Substitutions in a minibinder against the copper chaperone CopZ

The target is the copper chaperone CopZ from Staphylococcus haemolyticus.

Target sequence: MINKVINVEGMSCDHCRNAVESALAKLNGVTSAEVDLDKNQVRVDYDENRVSVEQMKEAIEDQGYDVK

Starting binder: SRMEQPRRELKRFQEILRDNNRRFRAFGREKGVEEDPGYLRVSAKFKAAFAMLNELFQKLSKGGDPAFFERQLPILEAMIKETVAAKEAFMAAN

Structure prediction before any mutation:
């Protein structure tokens, strides 16, 4: 299990937080996702053998936000 | 409340944009055209539409004048229709 912070631009409200958290939680291998709107960050706990950083970034970008 | 209808409209627009964006991005990967100038132009339209959508959600969450949303929602809808049409045109050409 790895904990990673992903920087994400464009998250401006609670609806944005819920969208990102939900999209990440649907990925097989993500055990938790917590958005910090004030820091423009999402903290993820994931199994690196089941999901990649690229898959998580893509899931976030599919929601309309920019991963740094 | 007076803000319930704008909130429902924004949610509907969000779902339309997300679904179309997901399909567009999958097409780009499958066809290997993510660096094509046409793809990038459509991608920019998605980003602009999402930026306006997210700004309106933020203003809604802070409480707002219903008349403001009545003016802005048609503008966002037009952006979304243009973006989807551009996506369809790109995908048909590739």
């Amino acid at each position: 299990m790895i904990n990673k912070v992903i920087n994400v631009e464009g998250m401006s409200c609670d609806h944005c937080r819920n969208a990102v958290e939900s999209a990440l939680a649907k990925l097989n291998g993500v055990t938790s996702a917590e958005v910090d709107l004030d820091k423009n960050q999402v903290r993820v706990d994931y199994d690196e053998n089941r999901v990649s950083v690229e898959q998580m970034k893509e899931a976030i970008e599919d929601q309309g936000y920019d991963v740094k | 409340s007076r803000m319930e209808q704008p909130r429902r409209e924004l949610k509907r627009f969000q779902e339309i944009l997300r679904d179309n964006n997901r399909r567009f991005r999958a097409f780009g990967r499958e066809k290997g055209v993510e660096e094509d100038p046409g793809y990038l132009r459509v991608s920019a339209k998605f980003k602009a539409a999402f930026a306006m959508l997210n700004e309106l959600f933020q203003k809604l969450s802070k409480g707002g004048d219903p008349a403001f949303f009545e003016r802005q929602l048609p503008i966002l809808e037009a952006m979304i229709k243009e973006t989807v049409a551009a996506k369809e045109a790109f995908m048909a050409a590739n």

All structures and binding effects here are computed; none come from measurements.

Here's my read on p.Asn54His with p.Gln58Ala: probably a slight gain in predicted affinity. Both sit on binder helix 2. His54 keeps the backbone hydrogen bond to target Ser12 and the packing against Tyr65, trades contact with Cys16 for Gly64, and adds a hydrogen bond to Tyr65. Ala58 gives up glutamine's hydrogen bond to the target Ser12 backbone and only grazes Ser12 and Cys13. Neither substitution can be credited alone, and both go into the parent sequence, the best design so far.

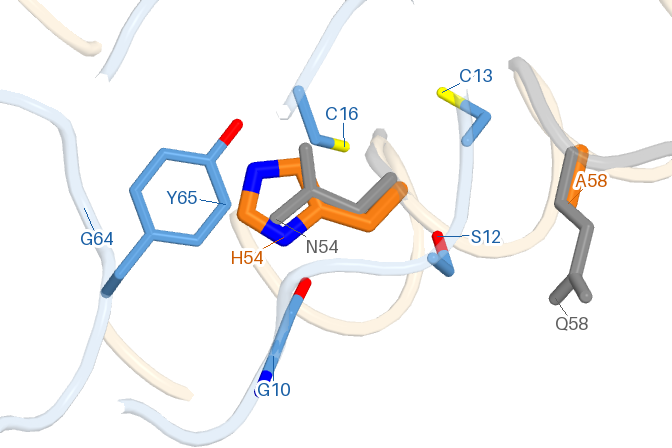
The p.Asn54His and p.Gln58Ala sites, with old side chains gray, new ones orange, and target residues including Ser12, Gly64 and Tyr65 blue. In every panel, a dashed line is a polar contact in that particular model; a bond that most other predictions lack is treated as absent in the text.

Introduce p.Arg25His and what you get is a decline in predicted binding. Arg25, on binder helix 1, forms salt bridges with target Glu58, Glu61 and Asp62. Histidine is shorter and mostly neutral, so it probably cannot serve this acidic patch, though the mutant has no reliable pose to check.

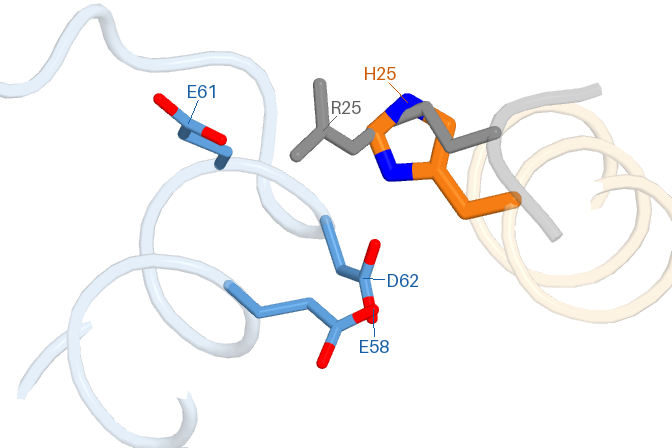
The p.Arg25His site with target Glu58, Glu61 and Asp62.

I'd annotate p.His54Met as affinity-reducing in the prediction. Methionine's flexible side chain cannot reproduce histidine's hydrogen bond to target Tyr65 and may fit poorly against the loops there. That is an inference, since this binder's placement is uncertain.

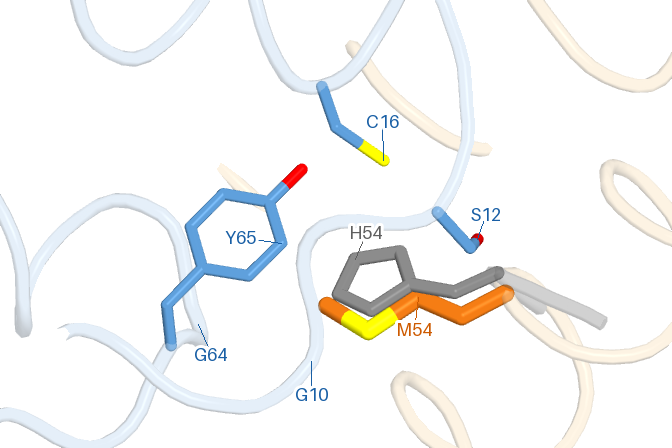
The p.His54Met site with target Ser12, Gly64 and Tyr65.

Consider p.His54Ser. Relative to the parent sequence, predicted affinity is about the same. Serine loses the contacts with target Gly64 and Tyr65, but keeps the backbone bond to Ser12 and adds hydrogen bonds to Ser12 and the Gly10 backbone. Elsewhere, binder Gln14 lets go of target His15. The new bonds may offset the losses, and His54 stays.

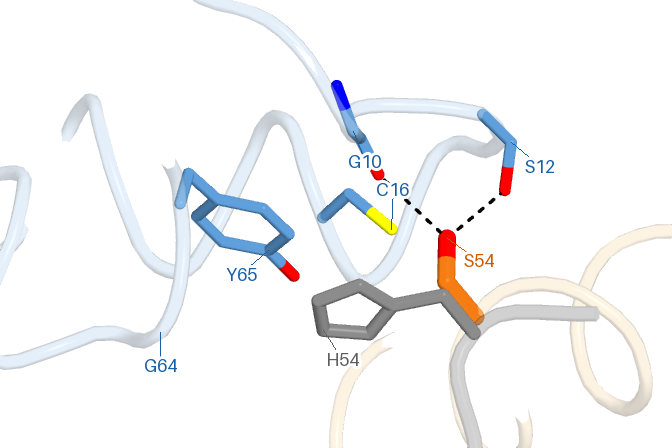
The p.His54Ser site with target Gly10, Ser12 and Tyr65.

By the model's reckoning, the mutant with p.Arg25Tyr and p.His54Leu is a far weaker binder than the parent sequence. Tyrosine removes the charge facing the target's acidic patch, and leucine's side chain cannot hydrogen-bond to target Tyr65. No dependable pose emerges, and the blame cannot be divided.

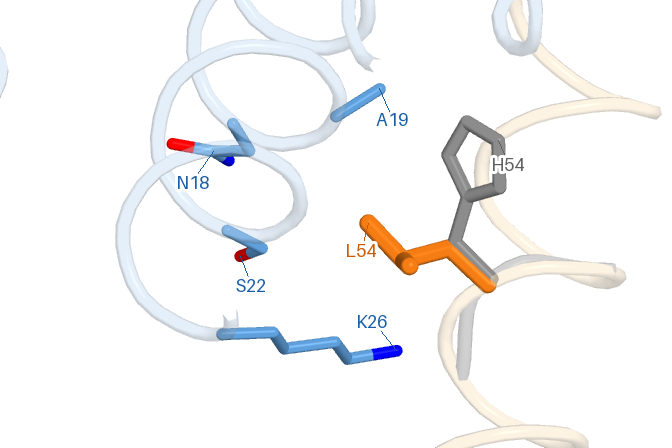
The p.His54Leu site, with the old binder laid onto the new pose, near target Asn18, Ala19, Ser22 and Lys26.

For p.Arg25Tyr with p.Lys47Asn, the computed change in binding is a large decrease. In the parent sequence, Lys47 on helix 2 pairs with target Asp66, while Arg25 holds the acidic patch. Losing a positive charge from each helix is a plausible cause, although the mutant's contacts cannot be trusted.

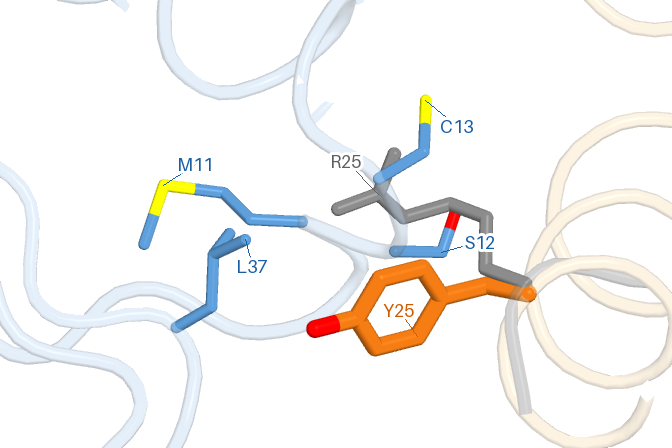
The p.Arg25Tyr site, with the old binder laid onto the new pose, near target Met11, Ser12, Cys13 and Leu37.

My read on p.Gln14Asn: probably no real difference in predicted affinity. The shorter amide on binder helix 1 still hydrogen-bonds to target His15 but no longer rests against it, and binder His54 loses its bond to target Tyr65. Neither lost contact seems essential. The parent sequence keeps Gln14.

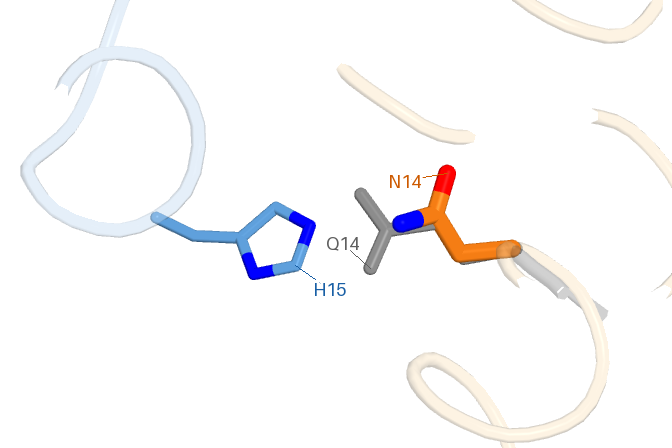
The p.Gln14Asn site with target His15.

Introduce p.Arg25His together with p.Arg29His and you get a steep decline in predicted binding. Arg29 lies one turn along binder helix 1 from Arg25 and forms a salt bridge with target Glu58. The mutant cannot be placed reliably, but it fares worse than p.Arg25His alone, suggesting that Arg29 makes its own contribution.

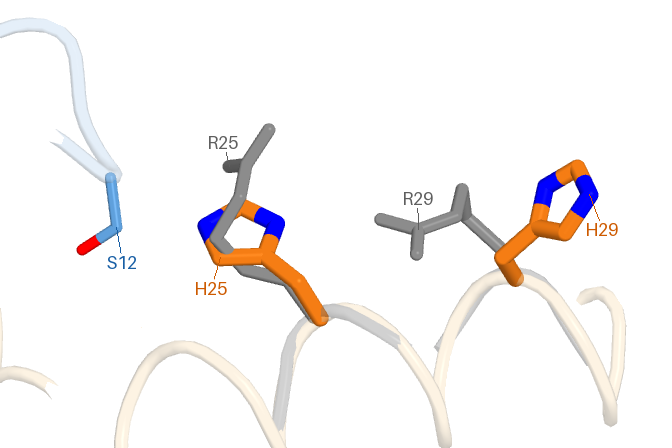
The p.Arg25His and p.Arg29His sites, with the old binder laid onto the new pose, and target Ser12.

The annotation for p.His54Gln is predicted to be affinity-reducing. It removes the ring lying against target Gly64 and Tyr65, and the new contacts are uncertain. Glutamine can form hydrogen bonds, so polarity alone seems insufficient. Since methionine also loses while serine holds level, this site may prefer compact polar groups to long, flexible ones.

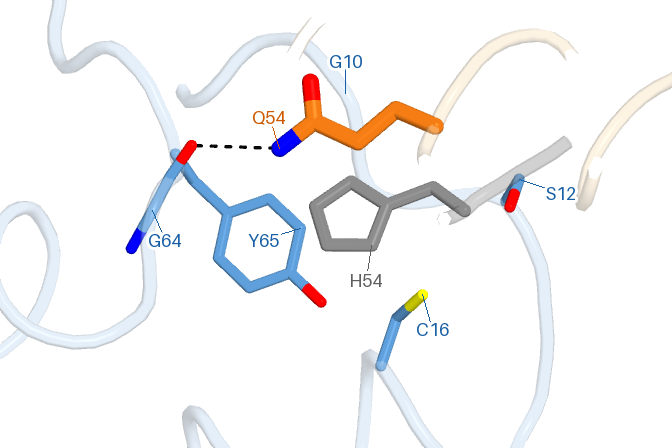
The p.His54Gln site with target Ser12, Gly64 and Tyr65.

Consider p.Phe50Asn. Modelled affinity is lowered relative to the parent sequence. Phe50, on binder helix 2, lies against target Gln63 and Gly64. Glycine leaves backbone exposed for a flat ring to cover, which a small polar amide probably does poorly. There is no trustworthy pose to confirm this.

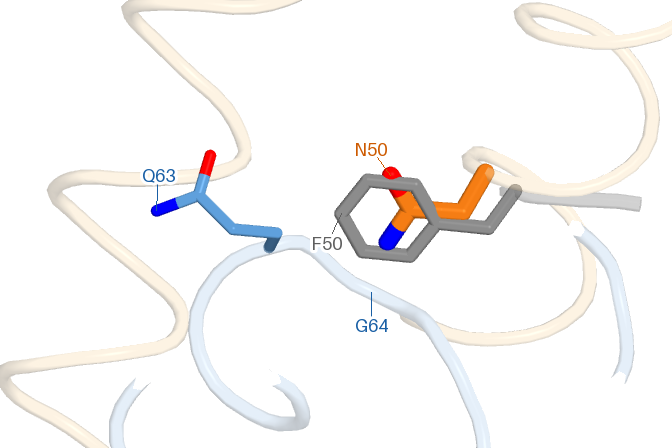
The p.Phe50Asn site with target Gln63 and Gly64.

By the model's reckoning, the mutant with p.Tyr39Phe and p.Phe57Leu binds about as well as the parent sequence. On binder helix 2, position 39 has no stable target contact either way, while Leu57 loses phenylalanine's packing against target His15. The pose shifts: binder Gln14 leaves His15, binder Arg29 loses target Glu58, and binder Arg18 approaches the like charge of target Lys26. In possible compensation, binder Arg22 pairs with Glu58 and binder Arg25 hydrogen-bonds to the target Glu61 backbone. Neither substitution is kept.

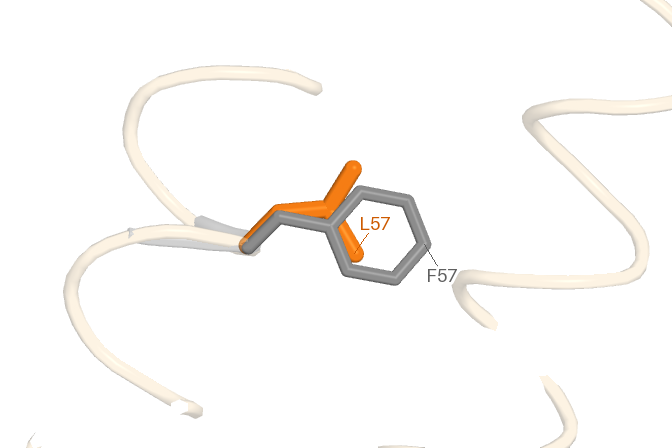
The p.Phe57Leu site, with the old binder laid onto the new pose and no target residue close enough to draw.

For p.Arg18Phe, the computed change in binding is an increase. Arg18, on binder helix 1, hydrogen-bonds to target Gln63, whereas phenylalanine packs against both Asp62 and Gln63. Polar residues also have carbon atoms to cover, and here nonpolar packing seems worth more than the hydrogen bond. Phe18 joins the parent sequence.

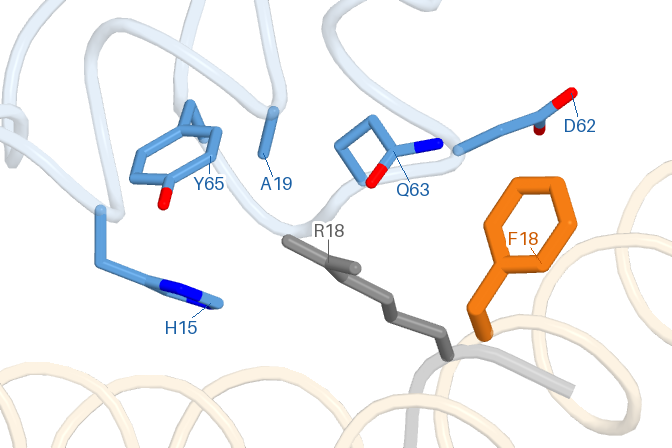
The p.Arg18Phe site with target His15, Ala19, Asp62, Gln63 and Tyr65.

Here's my read on p.Phe18Asn with p.Arg25Phe: probably a large loss in predicted affinity. The binder gives up both the ring against target Asp62 and Gln63 and the charge that pairs with Glu61 and Asp62, and its pose is unresolved. Every mutant lacking Arg25 has lost ground, so this says little about Asn18 itself.

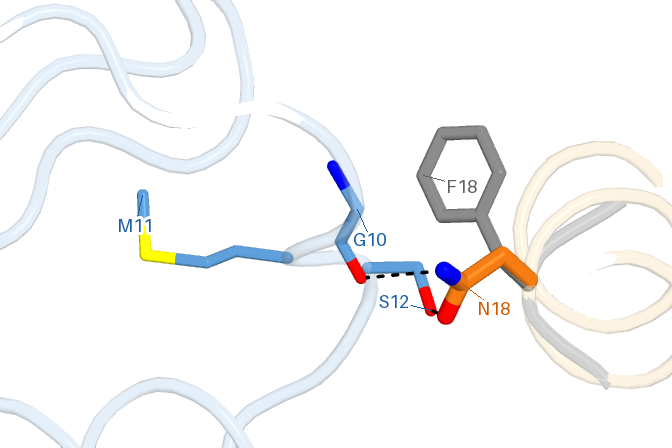
The p.Phe18Asn site, with the old binder laid onto the new pose, near target Gly10, Met11 and Ser12.

Introduce p.Arg29Asn and what you get is a sharp decline in predicted binding. Binder Arg29 both leans on target Glu58 and forms a salt bridge with it, while the short, neutral asparagine makes no lasting contact. Binder Arg25 also stops packing against target Glu61. Arg29 appears to anchor this end of the interface, even though the earlier shifted pose managed without its salt bridge, perhaps because binder Arg22 stood in.

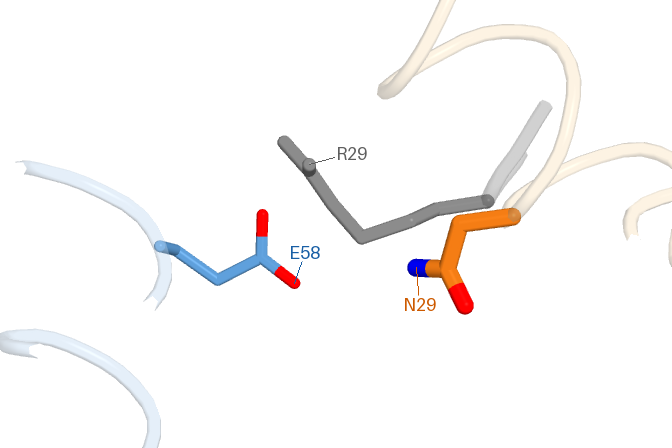
The p.Arg29Asn site with target Glu58.

I'd annotate p.Phe18Tyr as roughly affinity-neutral in the prediction. Either ring rests on target Asp62 and Gln63, and the added hydroxyl gains no hydrogen bond to the target. The parent sequence is unchanged.

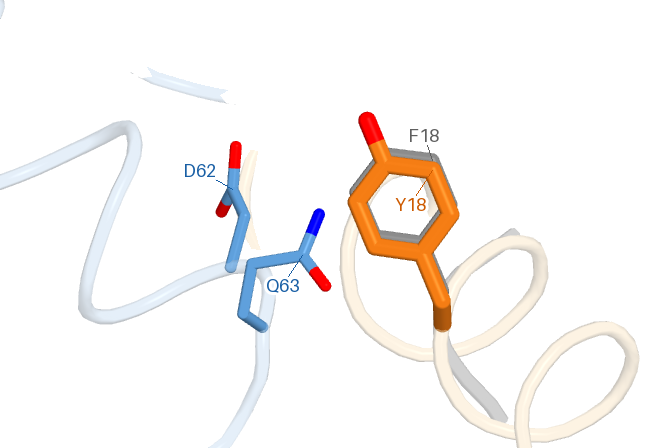
The p.Phe18Tyr site with target Asp62 and Gln63.

Consider p.Phe18Val. Relative to the parent sequence, predicted affinity is raised. Valine keeps the packing against target Gln63 and loses that against Asp62, so the contacts alone don't explain the gain. A smaller nonpolar group may let the helix settle more comfortably. Val18 is carried forward.

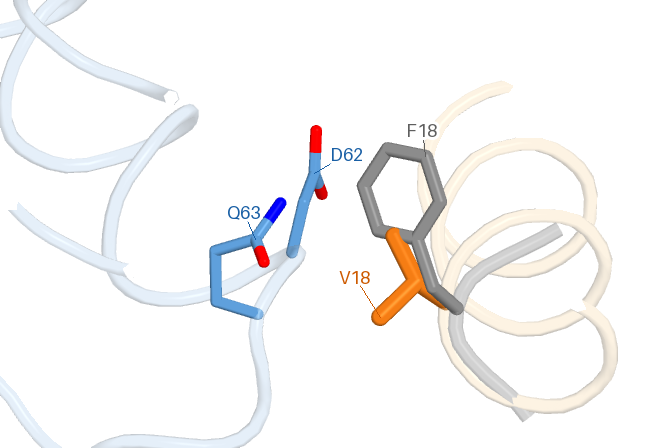
The p.Phe18Val site with target Asp62 and Gln63.

By the model's reckoning, the p.Lys47Asn mutant is a weaker binder than the parent sequence. The salt bridge to target Asp66 disappears, and asparagine finds no consistent partner on the target. With this substitution now isolated, lysine's charge and reach appear to matter in their own right, and Lys47 stays.

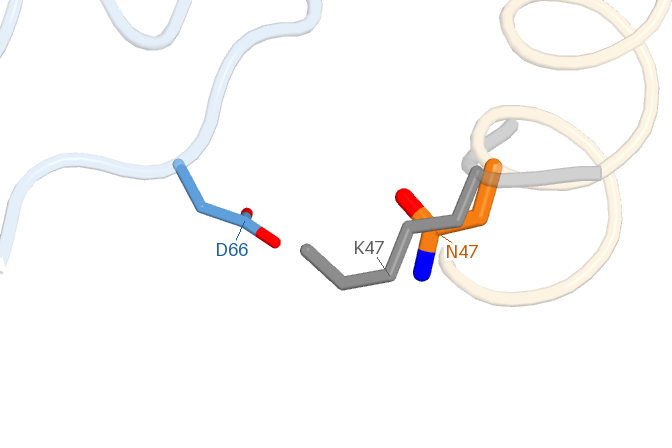
The p.Lys47Asn site with target Asp66.

The best design overall carries p.Arg18Val, p.Asn54His and p.Gln58Ala. It is predicted to bind far better than the start, with moderate confidence in the modelled interface.

Final binder: SRMEQPRRELKRFQEILVDNNRRFRAFGREKGVEEDPGYLRVSAKFKAAFAMLHELFAKLSKGGDPAFFERQLPILEAMIKETVAAKEAFMAAN

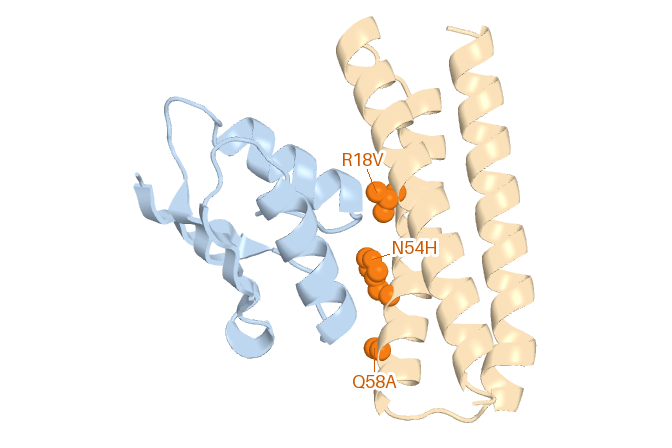
The whole final complex, with the target pale blue, the binder pale orange, and side chains that differ from the start as orange spheres.

Against CopZ, the predictions favor long, positive side chains facing the acidic residues: binder Arg25 at target Glu58, Glu61 and Asp62, binder Arg29 at Glu58, and binder Lys47 at Asp66. Around target Gln63 they favor nonpolar packing, with binder Phe50 covering Gln63 and Gly64, and with valine at binder position 18 ahead of the aromatic rings and arginine. Binder position 54 suits a compact hydrogen-bonding residue, either histidine against target Gly64 and Tyr65 or serine toward Gly10 and Ser12.

Binder Asn21 hydrogen-bonds to the target backbone at Glu61 and Asp62, and binder Arg22 rests on Asp62, but neither is tested by substitution. Binder Lys11, Gln14 and Phe57 surround target His15, and the latter two tolerate the changes tried. The predictions argue against neutral replacements at binder positions 25, 29 and 47, a small polar residue at 50, and long, flexible side chains at 54.